User: The target is the ferredoxin subunit of phenylpropionate dioxygenase from Pseudonocardiaceae.

Target sequence: MTRGIDHAIPVCSVDELQDGEAVRVPREQAGTADDITVFNDNGEYFALNDTCTHASASLAEGWVEDGQVECPLHSGAFCLRTGEALGLPAVTDTVAHRVDVLGRIVFLLPDESQLTDGSGHEPA

Starting minibinder: RQLYDDSSMVRVYDRFIVVVFKKLDGTYVVYVYDKETDKVKRFDYSKIDMDKVSAKPDGKGNYFLIYEDENGNTVTEYIKN

The two are predicted to dock like this:
């Protein structure tokens, strides 16, 4: 059973996100602190927080290859699967989110640690 | 890049998944995934109520795409696989 599809955010069709491409999902749609970027790397789909942890750069503009995305502003790289920073200048890991493909539609399932729905939009 | 507005709709049926995206130019994309054929079809509309898009099987392997236009008129399109 595909977990979370009723709570998943549709991103695009697989035909709209080719190898090496990335699509940014706005935080307002994701319900998260940062925008989330979804990547295709060699037919596998991954998602990371959009903002590079080293600098104010969008990873959606980064270079995707071999399971990594390289920040467009600084040559820091992150593992697409885990969000791990892979060396200087990137020293702080980012957050990876789940991506499921169902029916050739790419779905984003934001990591619960990044959800903002208990802070400023709904009274506790 | 950002492909779509932050507005979308998903409905899950026994045979179909229907997804509607609002494009940045204010028009709409509807995807219908047919679980029986494992195929997706895309439909582009300039003027629909995105919350009222559905798909129903015809009993013969095809289906109907049903939506409301901006005037509240129900439109039924027959879709062949």
């Amino acid at each position: 059973m595909t977990r979370g599809i009723d709570h998943a955010i549709p991103v695009c069709s697989v035909d709209e996100l080719q190898d090496g491409e990335a699509v940014r999902v706005p935080r307002e749609q994701a319900g998260t602190a940062d925008d989330i970027t979804v990547f295709n790397d060699n037919g596998e789909y991954f998602a990371l927080n959009d903002t590079c942890t080293h600098a104010s750069a969008s990873l959606a503009e980064g270079w995707v290859e071999d399971g990594q995305v390289e920040c467009p502003l600084h040559s820091g790289a992150f593992c697409l699967r885990t969000g791990e920073a892979l060396g200087l200048p990137a020293v702080t890991d980012t957050v990876a989110h789940r991506v499921d493909v169902l029916g050739r539609i790419v779905f984003l399932l934001p990591d619960e640690s990044q959800l903002t729905d208990g802070s400023g939009h709904e009274p506790a | 890049r950002q492909l779509y507005d932050d507005s979308s709709m998903v409905r899950v049926y026994d045979r179909f998944i229907v997804v509607v995206f609002k494009k940045l130019d204010g028009t709409y994309v509807v995807y219908v995934y047919d679980k029986e054929t494992d195929k997706v079809k895309r439909f582009d509309y300039s003027k629909i109520d995105m919350d009222k898009v559905s798909a129903k099987p015809d009993g013969k392997g095809n289906y109907f795409l049903i939506y409301e236009d901006e005037n509240g008129n129900t439109v039924t399109e027959y879709i062949k696989n």

All structures and binding outcomes here come from interface predictions rather than measurements.

The first step puts glutamate in place of the binder's Asp5. What happens?

Reply: Asp5 only grazes the target's Gln29. The mutation is predicted to be harmless, and the starting design stays as the template, the best so far. Glutamate keeps both the charge and the faint contact.

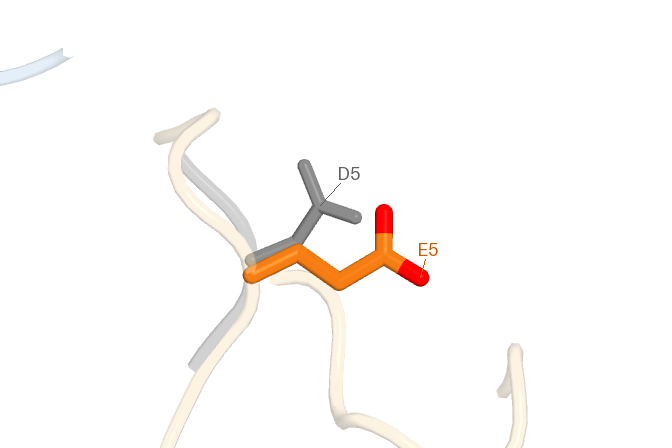
Glutamate in place of Asp5, with the old side chain gray and the new one orange; target residues, blue in close-ups, are too distant to appear. Only one of the repeated predictions is pictured each time, with dashes for its possible hydrogen bonds; the description keeps to bonds found in a majority of the models.

User: What about threonine in place of Arg1?

Reply: This binder loop residue forms a salt bridge with the target's Glu21 and hydrogen bonds to the target backbone at Glu16 and Ala22, while its own backbone bonds to that of Arg24. The modelled interaction gets far weaker, leaving no reliable pose. Threonine probably lacks the reach and charge to hold these partners together.

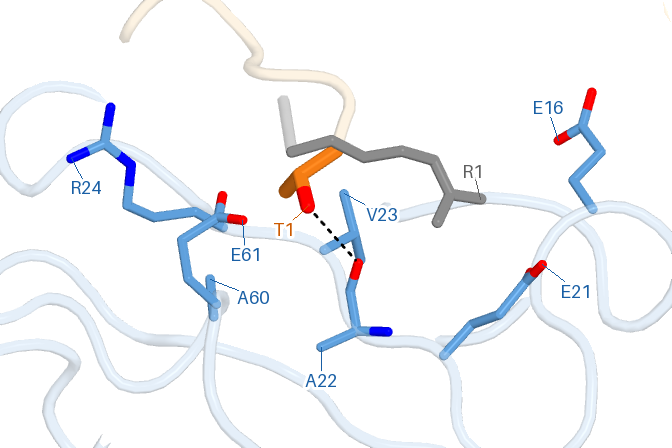
Threonine in place of Arg1, with target residues including Glu16, Glu21, Ala22 and Arg24.

User: And glycine in place of Arg1?

Reply: That removes the side chain serving the target's Glu16, Glu21 and Ala22. It comes out far behind in the prediction, again without a trustworthy placement. Backbone bonding alone seems insufficient.

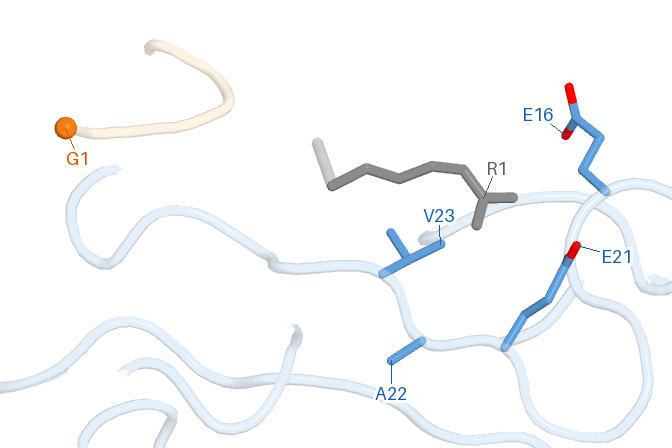
Glycine in place of Arg1, overlaid on the template's pose beside the target's Glu16, Glu21, Ala22 and Val23.

User: How does arginine in place of Asp6 fare?

Reply: The binder's Asp6 brushes the target's Glu28 and Gln29. The prediction is essentially unchanged, so the template stands. Arginine also brushes Pro26 but forms no salt bridge with Glu28, which may be why reversing the charge matters little.

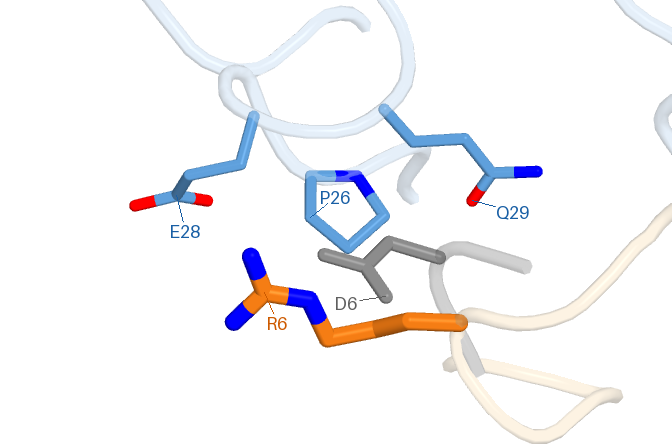
Arginine in place of Asp6, near the target's Pro26, Glu28 and Gln29.

User: What does threonine in place of Val40 do?

Reply: Val40, on the binder's fourth strand, rests against the target's Arg104. The modelled interaction gets much stronger, and this becomes the template. Threonine hydrogen bonds to the backbone of the target's Gly103. It is nearly valine's shape, so the gain likely comes from offering a hydroxyl to an exposed loop backbone without adding bulk.

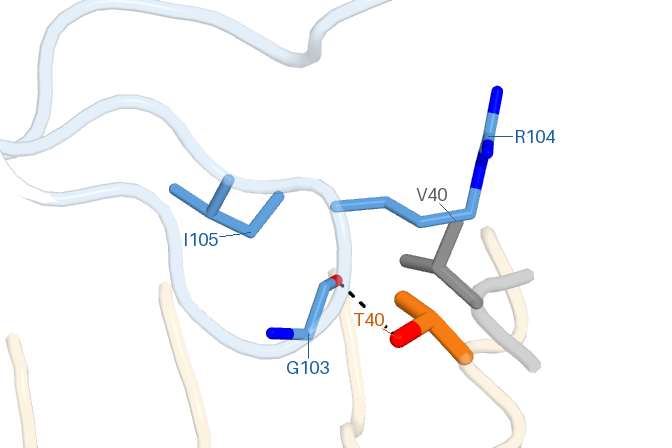
Threonine in place of Val40, with the target's Gly103, Arg104 and Ile105.

User: And tyrosine in place of Lys56?

Reply: Lys56, on the binder's fifth strand, has no lasting target contact. The mutation is predicted to be neutral and is not kept. Tyrosine finds no steady partner either.

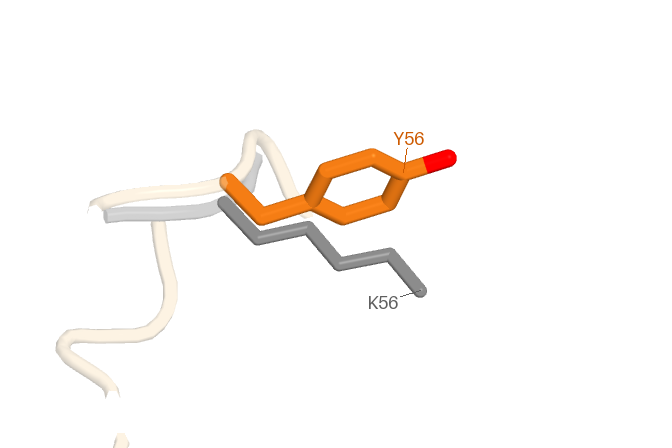
Tyrosine in place of Lys56, with no target residue close enough to draw.

User: What about glutamate in place of Thr40?

Reply: Thr40 holds the bond to the target's Gly103 backbone. This variant comes out behind in the prediction, so threonine stays. Glutamate bonds to the Arg104 backbone instead and lies against Arg104 and Ile105, while the binder's Phe21 also reaches Ile105. The extra contacts apparently cannot replace the short hydroxyl's fit.

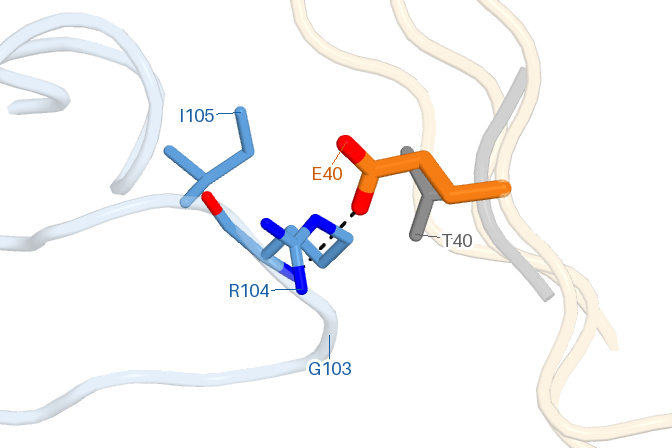
Glutamate in place of Thr40, beside the target's Gly103, Arg104 and Ile105.

User: What happens with alanine in place of Ser8?

Reply: Ser8, on the binder's first strand, touches the target's Pro10 and hydrogen bonds to Gln29. Predicted binding holds level, and the template is unchanged. Alanine keeps only the Pro10 contact, suggesting that the hydrogen bond is dispensable.

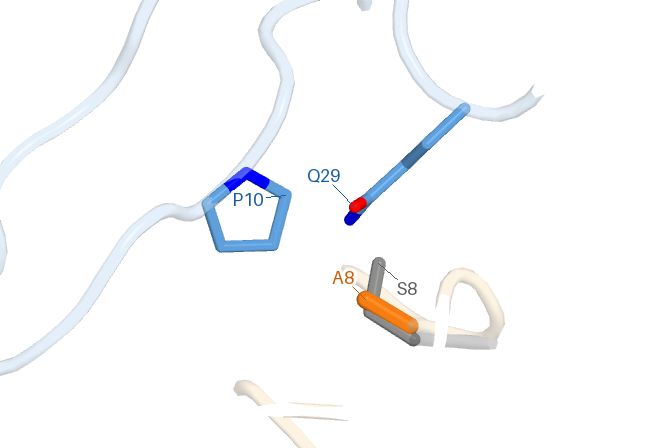
Alanine in place of Ser8, with the target's Pro10 and Gln29.

User: And isoleucine in place of Tyr4?

Reply: The binder's Tyr4 lies against the target's Cys12 and Glu16 and hydrogen bonds to Glu16. The mutation is predicted to be very harmful, and no dependable pose emerges. Isoleucine lacks both ring and hydroxyl, so either loss could be responsible.

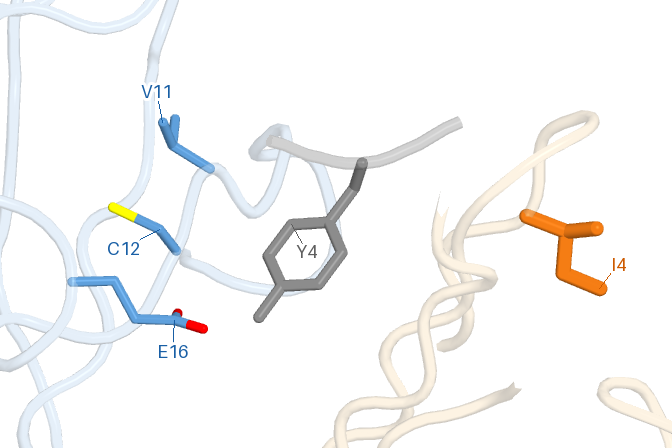
Isoleucine in place of Tyr4, overlaid on the template's pose near the target's Val11, Cys12 and Glu16.

User: How about isoleucine in place of Gln2?

Reply: The binder's Gln2 leans on the target's Pro26. The prediction barely moves, so glutamine remains. Isoleucine contacts both Pro26 and Arg24, so nonpolar packing seems an adequate substitute in this template.

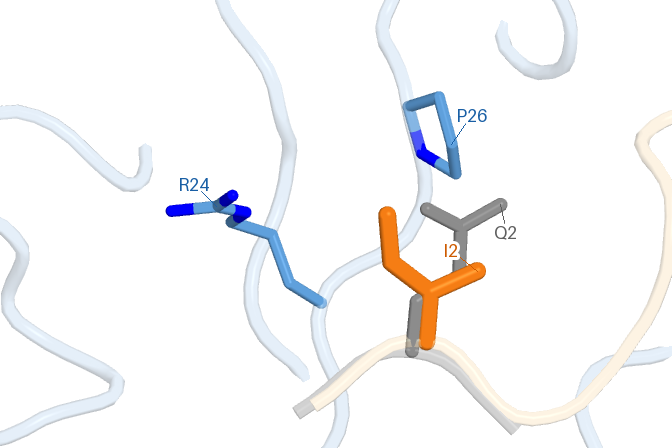
Isoleucine in place of Gln2, with the target's Arg24 and Pro26.

User: What does glutamate in place of Arg1 do?

Reply: Arg1 has its salt bridge and backbone bonds, and now also touches the target's Val23. The modelled interaction gets weaker. Glutamate gives up those contacts, pairs with the target's Arg24 and sits near the like-charged Glu61. The new salt bridge may explain why it loses less than threonine or glycine.

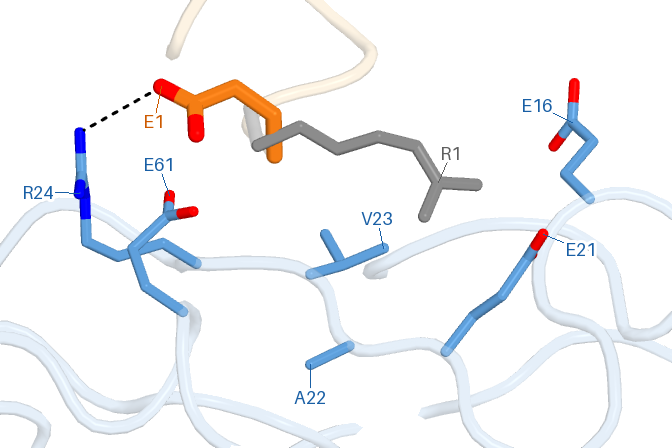
Glutamate in place of Arg1, with target residues including Glu21, Arg24 and Glu61.

User: And leucine in place of Ser8?

Reply: Serine contacts the target's Pro10 and Gln29, and the variant falls behind it in the prediction. Leucine touches both without the hydrogen bond, and the binder's Val12 loses the target's Asp6. Since alanine is tolerated without that bond, bulk is the likelier problem.

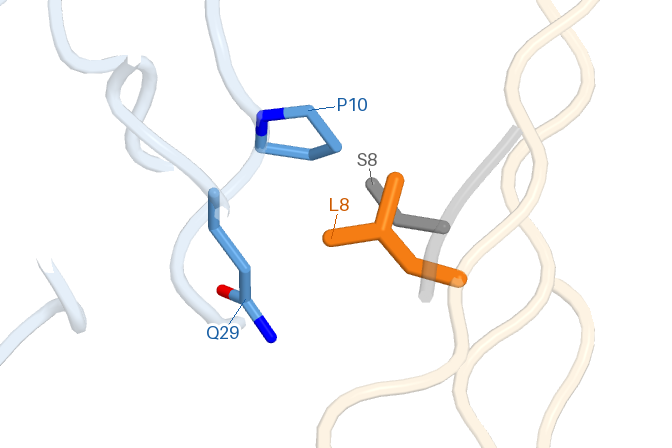
Leucine in place of Ser8, beside the target's Pro10 and Gln29.

User: What about phenylalanine in place of Met9?

Reply: Met9, on the binder's first strand, makes no steady contact with the target. The mutation is predicted to be helpful and joins Thr40 in the template. The ring settles against the target's Asp6, Pro10 and Phe107, probably suiting the nonpolar surface of the last two.

Nearby contacts shift as well. The binder's Gln2, Asp5 backbone and Ser7 gain hydrogen bonds to the target's Arg24, Gln29 and Pro10 backbone, respectively. The binder's Ser8 loses its Gln29 bond, Val10 leaves Pro10, and Val12 leaves Asp6.

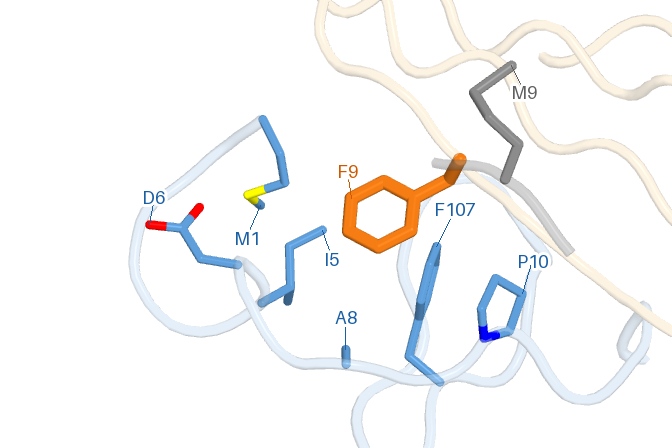
Phenylalanine in place of Met9, with target residues including Asp6, Pro10 and Phe107.

User: How does isoleucine in place of Arg1 fare?

Reply: Arg1 still ties together the target's Glu16, Glu21, Ala22 and Arg24. The modelled interaction gets much weaker. Isoleucine merely rests on Glu21 and Val23, while the binder's Gln2 and Asp5 lose their hydrogen bonds. Despite some packing gained along the first strand, a hydrocarbon seems unable to replace arginine's polar network.

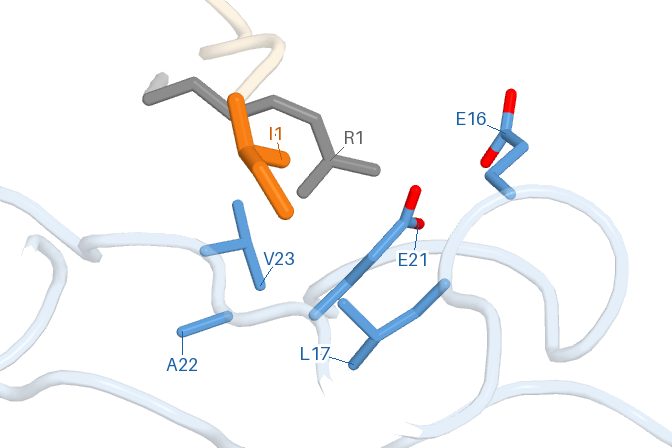
Isoleucine in place of Arg1, with target residues including Glu21 and Val23.

User: And tryptophan in place of Tyr31?

Reply: Tyr31, on the binder's third strand, sits against the target's Ser13 and Ile105. Tryptophan is predicted to be harmful. It touches the same residues, so the contacts do not explain the loss.

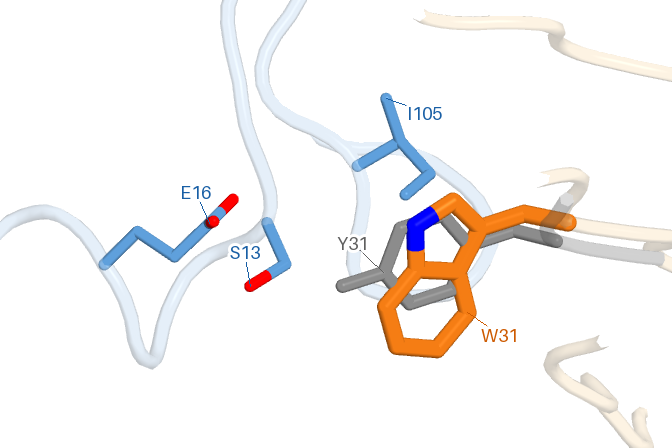
Tryptophan in place of Tyr31, with the target's Ser13, Glu16 and Ile105.

User: What happens with asparagine in place of Gln2?

Reply: Gln2 now hydrogen bonds to the target's Arg24 besides touching Pro26. The variant comes out behind in the prediction. Asparagine only skims Arg24. The binder's Ser7 loses its bond and Phe9 slips off Pro10 and Phe107, although Leu3, Val10 and Val12 gain contacts. A short polar side chain may manage neither glutamine's reach nor isoleucine's packing.

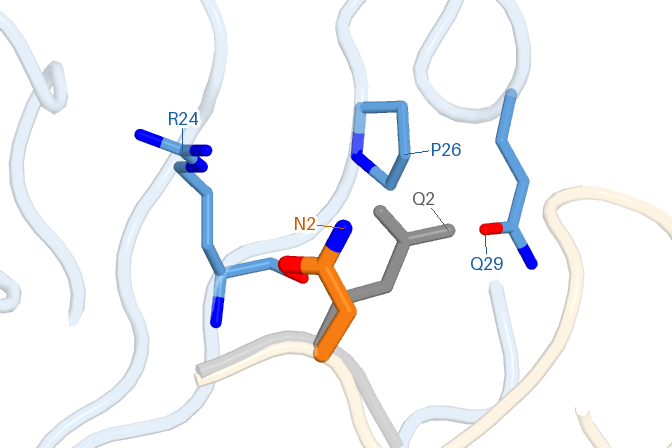
Asparagine in place of Gln2, near the target's Arg24, Pro26 and Gln29.

User: What about isoleucine in place of Tyr33?

Reply: Tyr33, on the binder's third strand, covers the target's Leu102 and Gly103. The prediction is a draw, so tyrosine stays. Isoleucine meets Gly103, Ile105 and Phe107, while the binder's Ile17 loses Leu102 and Val19 loses Ile105. The gains and losses probably cancel.

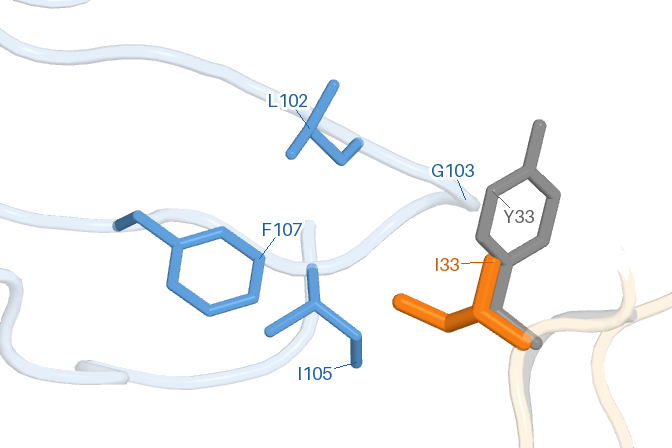
Isoleucine in place of Tyr33, with the target's Leu102, Gly103, Ile105 and Phe107.

User: And histidine in place of Lys35?

Reply: Lys35 sits in a binder loop with no persistent target contact. The mutation is predicted to be harmless but is not adopted. Histidine does not engage the target steadily either.

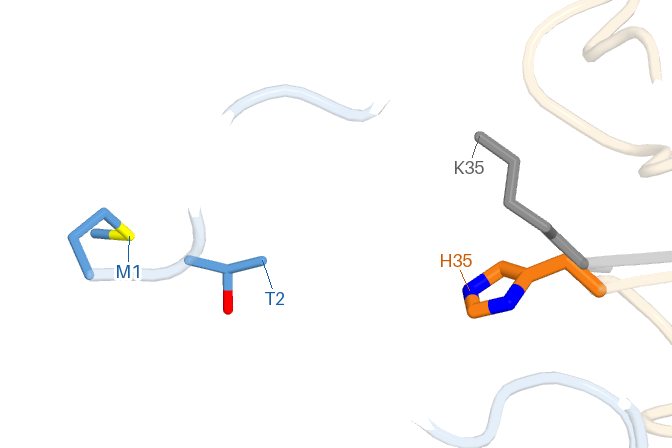
Histidine in place of Lys35, with the target's Met1 and Thr2.

User: What does phenylalanine in place of Tyr4 do?

Reply: Tyr4 contacts the target's Cys12 and Glu16, with a hydrogen bond to the latter. The modelled interaction gets far weaker. Phenylalanine keeps the packing but cannot make that bond. The binder's Gln2 leaves Pro26, and Asp5 and Ser7 lose their bonds, though Ser8 regains its own. Only the hydroxyl is removed, so it likely helps hold this whole stretch in position.

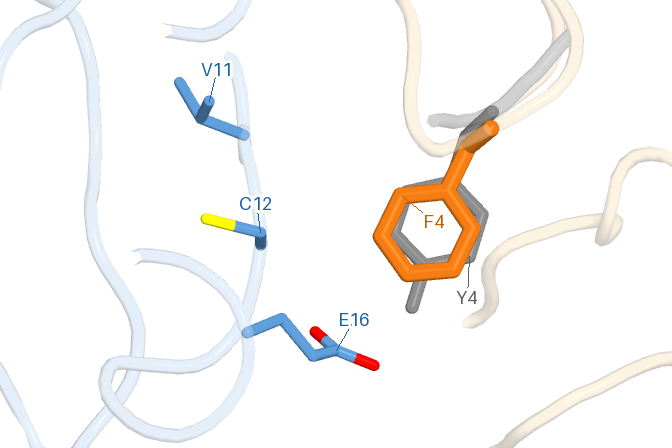
Phenylalanine in place of Tyr4, with the target's Val11, Cys12 and Glu16.

User: Which design is best overall, and what does this target want?

Reply: The best carries threonine in place of Val40 and phenylalanine in place of Met9. It comes out far ahead of the start in the prediction, with a confidently modelled interface.

Final sequence: RQLYDDSSFVRVYDRFIVVVFKKLDGTYVVYVYDKETDKTKRFDYSKIDMDKVSAKPDGKGNYFLIYEDENGNTVTEYIKN

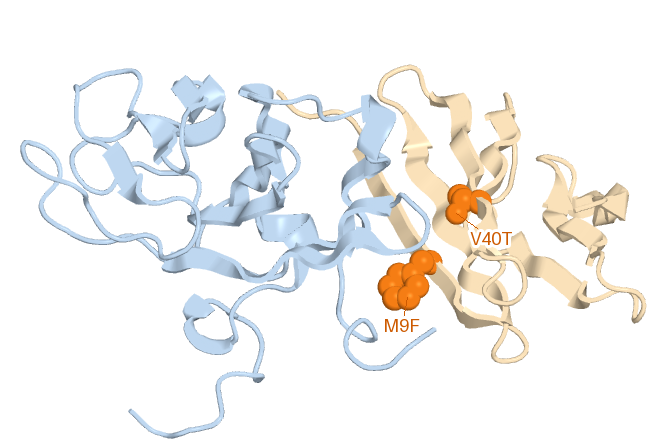
The final complex, with the target pale blue, the binder pale orange and the changed side chains as orange spheres.

The predictions favor two polar anchors on the binder: Arg1 for the target's Glu21 and nearby backbone, and Tyr4, with its hydroxyl, for Glu16. They also favor an aromatic ring at position 9 against the target's Pro10 and Phe107, and a small hydroxyl at position 40 for the Gly103 backbone. Between these, the binder's Ile17, Val19, Phe21, Tyr31 and Tyr33 cover a largely nonpolar surface including the target's Pro10, Cys12, Leu102 and Ile105, though the first three are untested.

Binder position 8 is best kept small, and position 2 suits glutamine or, on an earlier template, isoleucine. Positions 5, 6, 33, 35 and 56 tolerate the mutations tried. The predictions argue against replacing either anchor, and against asparagine at 2, leucine at 8, tryptophan at 31 and glutamate at 40.